# Shaping a minibinder against a phage recombinase

A tryptophan sits on a loop of the RecA/RadA family phage recombinase from Methanococcus maripaludis, right beside a phenylalanine. Together with the protein's N-terminal stretch, this aromatic pair forms much of the site for the 63-residue helical minibinder followed here. Every structure and outcome below came from a structure prediction model, and none was tested by experiment.

Target sequence: MSVPPISGTLPTAQAPNTLVQLSSGNIVPATAGTTPVIQGILSPSGTKDEDGNIAAGTMANMEWFGVQIVKIKDGETIVAGDLINADPTTFEAIKDNVNGVFEVVRVRGSYADVWFK

Starting binder: MERPLTFNEAMQEANDLLAEAELGRPVSRRRLERVARAIARLGNPSVQEAFEQAVEDVEVEDD

Predicted structure:
Amino acid sequence: MSVPPISGTLPTAQAPNTLVQLSSGNIVPATAGTTPVIQGILSPSGTKDEDGNIAAGTMANMEWFGVQIVKIKDGETIVAGDLINADPTTFEAIKDNVNGVFEVVRVRGSYADVWFK
Amino acid sequence: MERPLTFNEAMQEANDLLAEAELGRPVSRRRLERVARAIARLGNPSVQEAFEQAVEDVEVEDD
């Protein structure tokens, strides 16, 4: 079974493997906080700008199903079984066992494998 | 009567359905049709196309 990514315009440049949601047909940063809205990750397969971000104003892809690779915010201590939220500035994974929404399956260096279930 | 699913609810239902299908479990036709309709109601062609493509190979059981 193969689950394709969801395509959408990316109005604002954003780093690959960071958390996103859909809004009015666009891929936009995830909502952080006590009521997060996280629907997937920004696929690294998009057009990159000079800073290595997925370029603003381009068609991008959101990976939304199954285990996906999410960049961990520097300084976070995350282990398998933790729940994640989005950092409100970088939209990288932060540990949040109180308000978090998806389970970490494993950690690989600066990245978490997160189950989008 | 079932209330319409919100966007987040529809995406969660789609994910749960596909996760069960990935385990090799047949999916009820009623559930598949309900989730497909909820996805279509979101009005996002890319979401609808992604879901429809994902379920092409899913084993369906009639209920």
């Amino acid at each position: 079974m193969s689950v394709p990514p969801i395509s959408g315009t990316l109005p604002t440049a954003q780093a690959p493997n960071t958390l996103v949601q859909l809004s009015s047909g666009n891929i936009v940063p995830a909502t952080a906080g006590t009521t997060p809205v996280i629907q997937g990750i920004l696929s690294p397969s998009g057009t990159k700008d000079e800073d290595g971000n997925i370029a603003a104003g381009t068609m991008a892809n959101m990976e939304w199903f199954g285990v996906q690779i999410v960049k961990i915010k520097d300084g976070e201590t995350i282990v398998a079984g933790d729940l994640i939220n989005a950092d409100p500035t970088t939209f990288e994974a932060i540990k949040d066992n109180v308000n978090g929404v998806f389970e970490v399956v494993r950690v690989r260096g600066s990245y978490a494998d997160v189950w989008f279930k | 009567m079932e209330r319409p699913l919100t966007f987040n609810e529809a995406m969660q239902e789609a994910n749960d359905l596909l996760a069960e299908a990935e385990l090799g479990r047949p999916v009820s036709r009623r559930r598949l049709e309900r989730v497909a309709r909820a996805i279509a109601r979101l009005g996002n062609p890319s979401v609808q196309e992604a879901f429809e493509q994902a379920v092409e190979d899913v084993e369906v059981e009639d209920d």

At the start, the binder's helix 1 ran past target L22 and Q39 and over the aromatic pair, W64 and F65, to reach M1. Helix 3 followed target V3, P4, I6 and S7. At each step a script changed the parent, meaning the best design so far.

## Step 1: M11->F/A19->L/L23->A/A54->S

Predicted binding was stronger with M11->F/A19->L/L23->A/A54->S, and this design became the parent. On helix 1, M11 had touched only target W64, whereas F11 also reached I6, Q39 and M62. Binder A19 had grazed target F65, while L19 rested on both F65 and K117.

Binder position 23 stayed off the interface, position 54 stayed against target V3, and binder F7 lost target Q39. Broader hydrophobic packing may explain the gain, but no single change can take the credit.

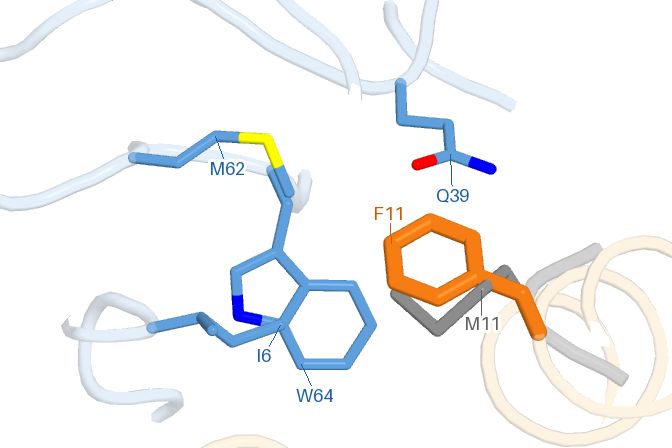
M11->F beside target I6, Q39, M62 and W64, with the old side chain gray, the new one orange and target residues blue. In every panel, a dashed line is a polar contact in that particular model; the description keeps to bonds found in a majority of the models.

## Step 2: S54->R

S54->R brought a large predicted loss. The helix 3 serine had sat against target V3, and with arginine the binder could not be placed reliably. A long, charged side chain probably fit poorly against that nonpolar neighbor.

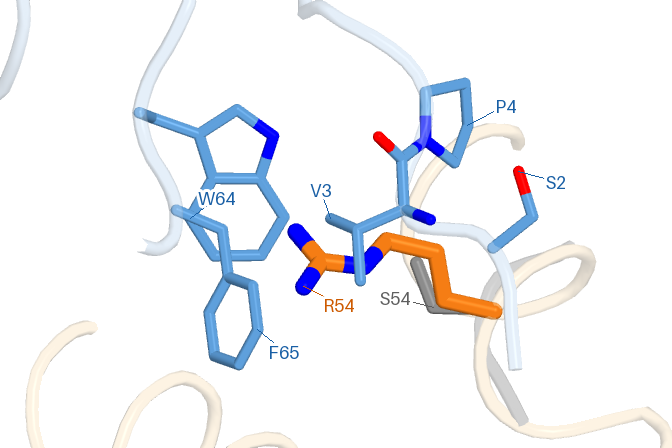
S54->R laid onto the parent's pose, near target V3, P4 and W64.

## Step 3: F11->R

With F11->R, predicted binding was far weaker. The helix 1 ring had nestled among target I6, Q39, M62 and W64, but the variant had no dependable binding position. Burying a charge in this mostly hydrophobic patch was probably costly.

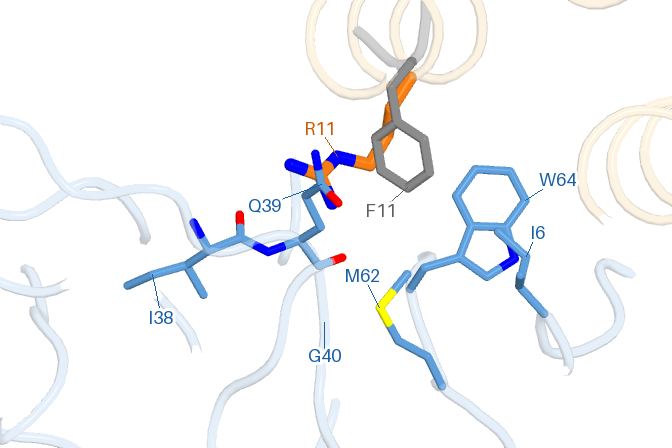
F11->R laid onto the parent's pose, among target I6, Q39, M62 and W64.

## Step 4: Q12->D

Q12->D left predicted binding about the same, so the parent stayed. On helix 1, Q12 had only brushed target K117. The shorter aspartate made no lasting contact, despite having the opposite charge to that lysine.

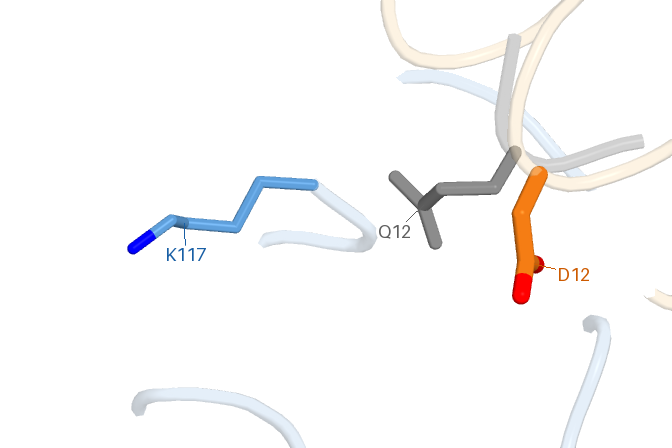
Q12->D near target K117.

## Step 5: Q53->R

Q53->R gave a predicted gain and was carried forward. Both side chains leaned on target P4 from helix 3. Arginine's long stem can lie against a proline ring, but the unchanged contacts do not explain the gain.

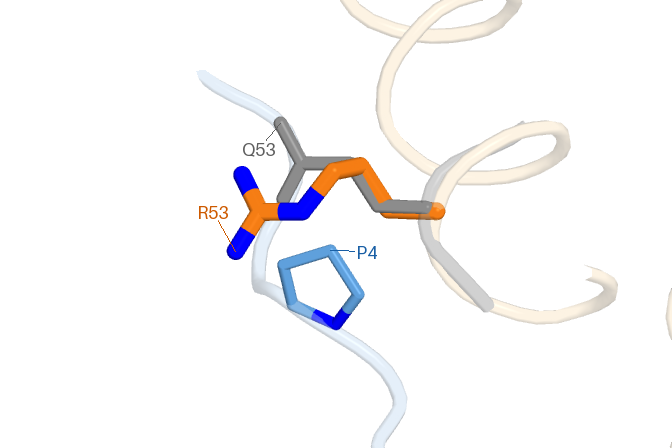
Q53->R beside target P4.

## Step 6: A21->L

A21->L made predicted binding much weaker. The helix 1 alanine had skimmed target M1, and leucine pressed against it more fully. The added contact does not explain the loss, although the bulk may have crowded the target's N-terminus.

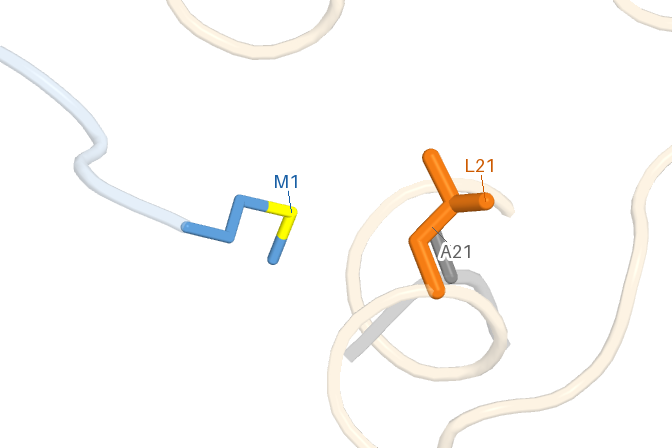
A21->L beside target M1.

## Step 7: N44->S

Predicted binding grew stronger with N44->S, which joined the parent. This loop position only grazed target G25 before and after. Elsewhere, binder F11 traded target I6 for L22, and binder A50 picked up target I6. The smaller loop residue may have let the helices settle differently.

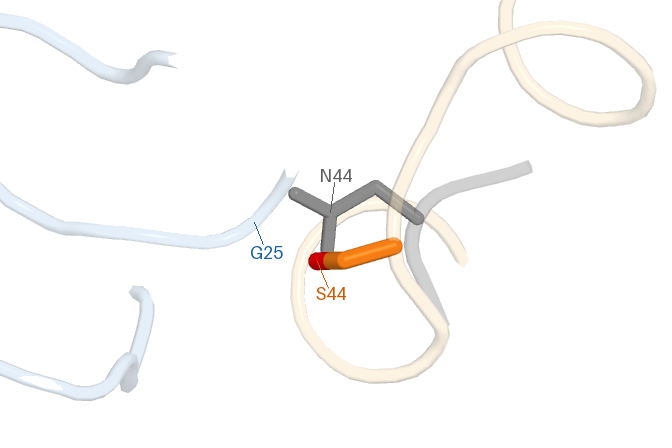
N44->S near target G25.

## Step 8: L18->V

L18->V produced a predicted loss. From helix 1, leucine had spanned target M1, W64 and F65, while valine reached only F65, suggesting it was too short. Binder L19 and E22 also lost contacts, and new ones at binder F11 and N15 apparently did not compensate.

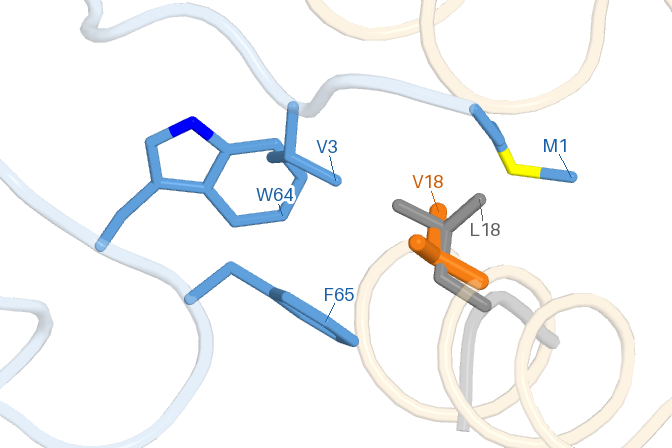
L18->V among target M1, V3, W64 and F65.

## Step 9: L18->W

Predicted binding was far weaker after L18->W. Leucine's fit against target M1, W64 and F65 gave way to an uncertain complex. Tryptophan was probably too bulky, which together with the valine result suggests a spot suited to a medium-sized side chain.

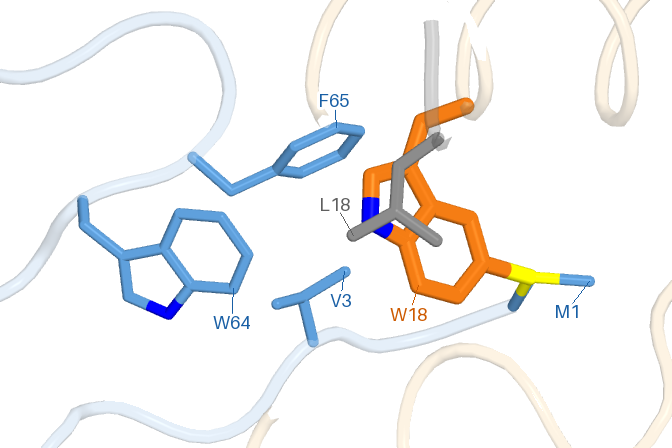
L18->W among target M1, V3, W64 and F65.

## Step 10: F7->Y/L19->R/S46->L/R53->W

A large predicted loss followed F7->Y/L19->R/S46->L/R53->W, and no trustworthy arrangement emerged. In the parent, F7 had touched target L22, L19 had covered target F65, W115 and K117, and R53 had met target P4.

Leucine could not preserve the side-chain hydrogen bonding of binder S46 to target S7, and arginine at binder position 19 may have repelled target K117. The individual effects could not be separated.

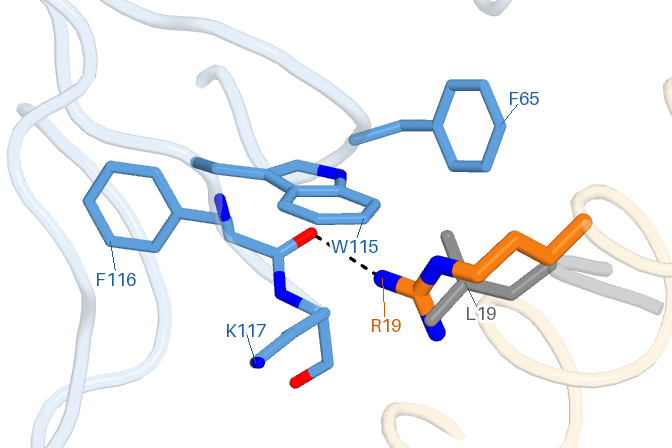
L19->R near target F65, W115, F116 and K117.

## Step 11: F7->P/E22->R/S54->A/D57->Q

F7->P/E22->R/S54->A/D57->Q sharply weakened predicted binding and left the binder's placement unresolved. Binder F7 had rested on target L22, E22 on target M1 and F65, and S54 on target V3, while the binder's loop residue D57 had no regular partner. Proline may have disturbed helix 1, or the charge reversal may have mattered, but neither was tried alone.

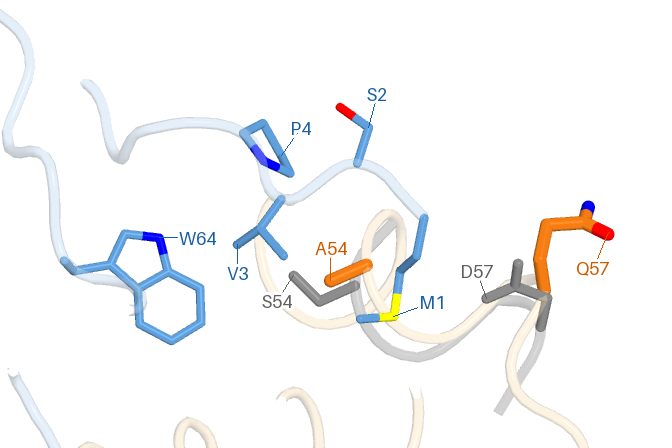
S54->A/D57->Q near target M1, V3, P4 and W64.

## Step 12: S54->A

By itself, S54->A was roughly neutral for predicted binding, and the parent kept serine. Alanine held the contact with target V3, though binder F11 lost target L22. Small size therefore seemed to matter more here than the hydroxyl, and this change alone was unlikely to explain the previous loss.

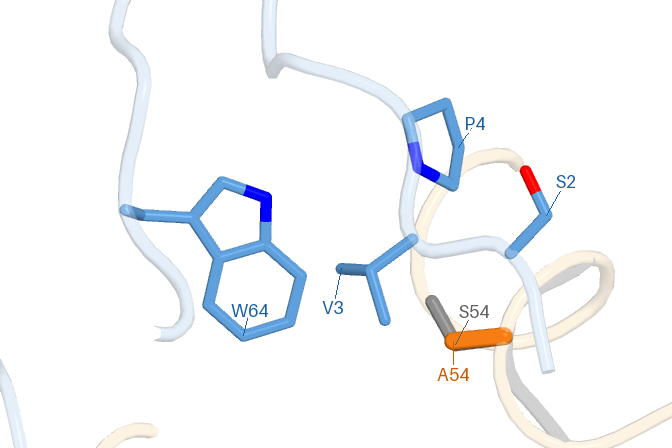
S54->A near target S2, V3, P4 and W64.

## Step 13: A21->L

Tried on the parent that now carried S44, A21->L again caused a large predicted loss. Leucine turned a light touch on target M1 into fuller packing. Binder N15 gained a hydrogen bond to the target's F116 backbone and binder L18 reached target V3, while binder F11 lost target L22. Once more, added contacts did not mean stronger predicted binding.

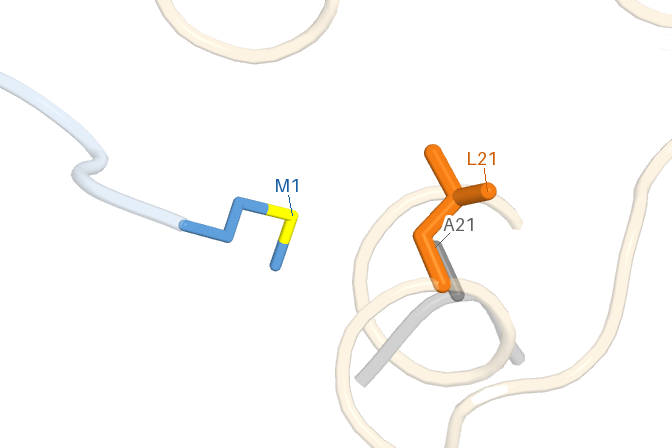
A21->L next to target M1.

## Step 14: L19->N

Predicted binding hardly moved with L19->N, which was not kept. Asparagine retained target F65 and K117 but gave up W115, and contacts shifted at binder F11 and N15. This helix 1 position apparently did not require a hydrophobic side chain.

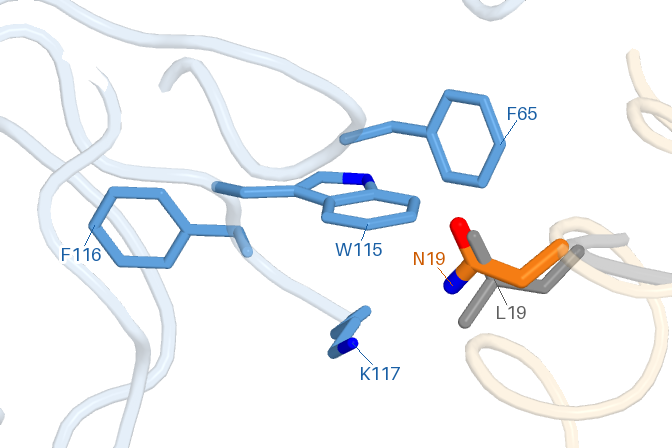
L19->N near target F65, W115, F116 and K117.

## Step 15: F7->I/F11->L/N15->W/S44->H

F7->I/F11->L/N15->W/S44->H led to much weaker predicted binding. Binder N15 had touched only target F65, whereas tryptophan spread over W64, F65, F102, F116 and K117. Binder I7 added target Q39, and binder H44 hydrogen-bonded to the target's G25 backbone.

However, binder position 11 lost target L22 and M62, binder E22 lost target F65, and binder S46 lost its hydrogen bond to the target's S7 side chain. Those losses may have outweighed the new contacts, though no one change can be blamed.

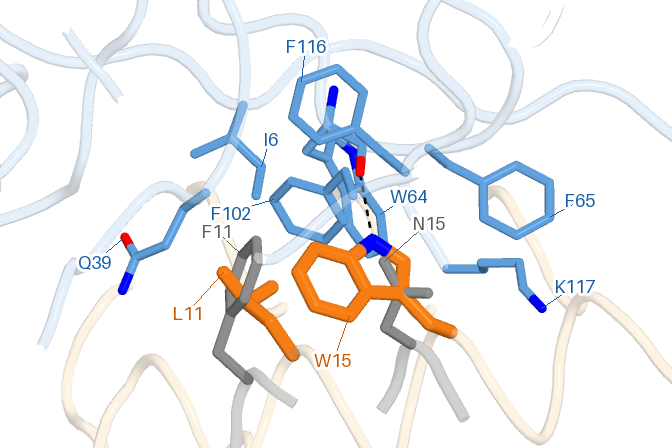
N15->W/F11->L near target Q39, W64, F65, F102 and F116.

## Step 16: S54->D

The result of S54->D was a large predicted loss. Serine had lain against target V3, and aspartate left no convincing docked structure. Since both charges fared badly here while alanine was tolerated, this spot probably suited small, neutral residues.

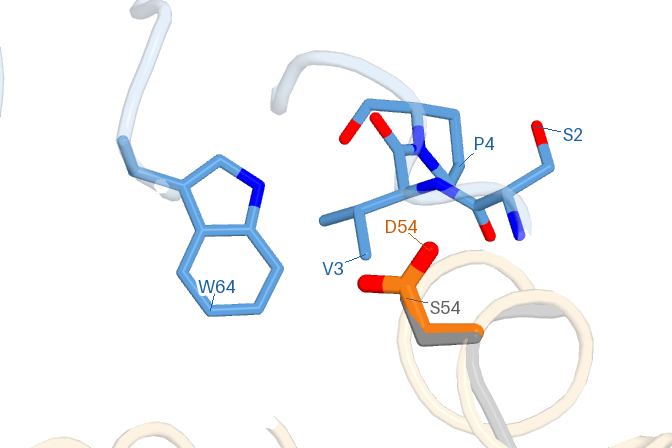
S54->D laid onto the parent's pose, near target S2, V3, P4 and W64.

## Step 17: L19->I

L19->I made little difference to predicted binding, and leucine stayed. Like asparagine, isoleucine kept target F65 and K117 and let go of W115, suggesting that this last contact was dispensable. Binder F11 also slipped off target L22, and binder N15 off target F65.

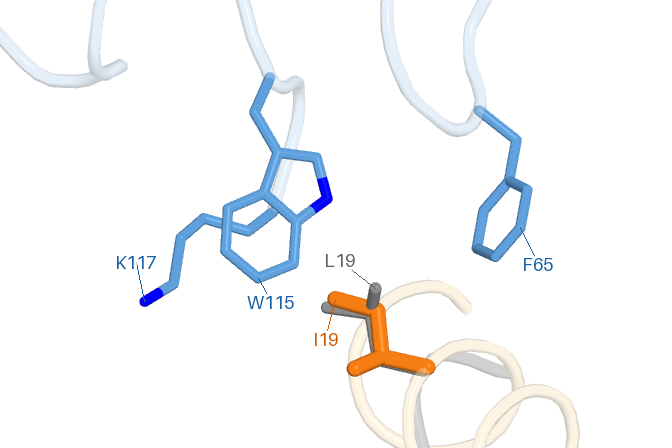
L19->I near target F65, W115 and K117.

## The final design

The best design came from step 7 and carried M11->F/A19->L/L23->A/N44->S/Q53->R/A54->S. Its predicted binding was far stronger than the starting binder's, and its interface was modelled with confidence.

Final binder: MERPLTFNEAFQEANDLLLEAEAGRPVSRRRLERVARAIARLGSPSVQEAFERSVEDVEVEDD

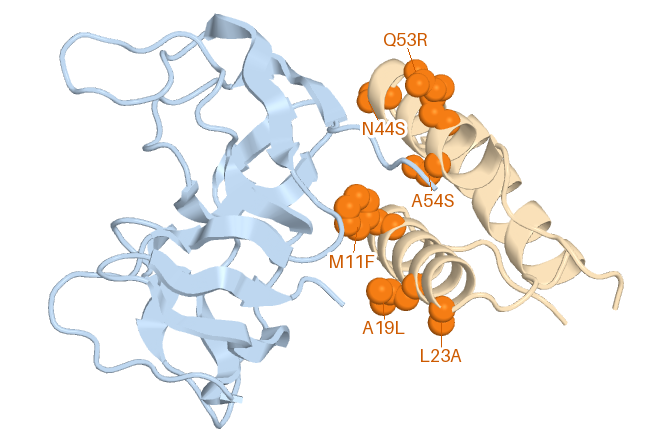
The final complex, with the target pale blue, the binder pale orange and side chains that differ from the start as orange spheres.

## What this target wants from a binder

The predictions favor well-fitted hydrophobic side chains around target W64. On helix 1, that means phenylalanine at position 11, which also reaches target L22, Q39 and M62, and leucine at 18, which also meets target M1 and F65. Binder position 19 is more forgiving, accepting leucine, isoleucine or asparagine.

Along the target's N-terminal stretch, the predictions favor alanine over leucine at binder position 21, arginine over glutamine at 53, and serine or alanine at 54. They also prefer serine to asparagine at binder loop position 44. Hydrogen bonds from binder N8 to target Q39 and from binder S46 to target S7 remained in the final design, though neither was tested alone.

The predictions argue against arginine at binder position 11, either charge at 54, added bulk at 21, and a much larger or a shorter side chain at 18. At this site they appear to reward fit more than extra contact.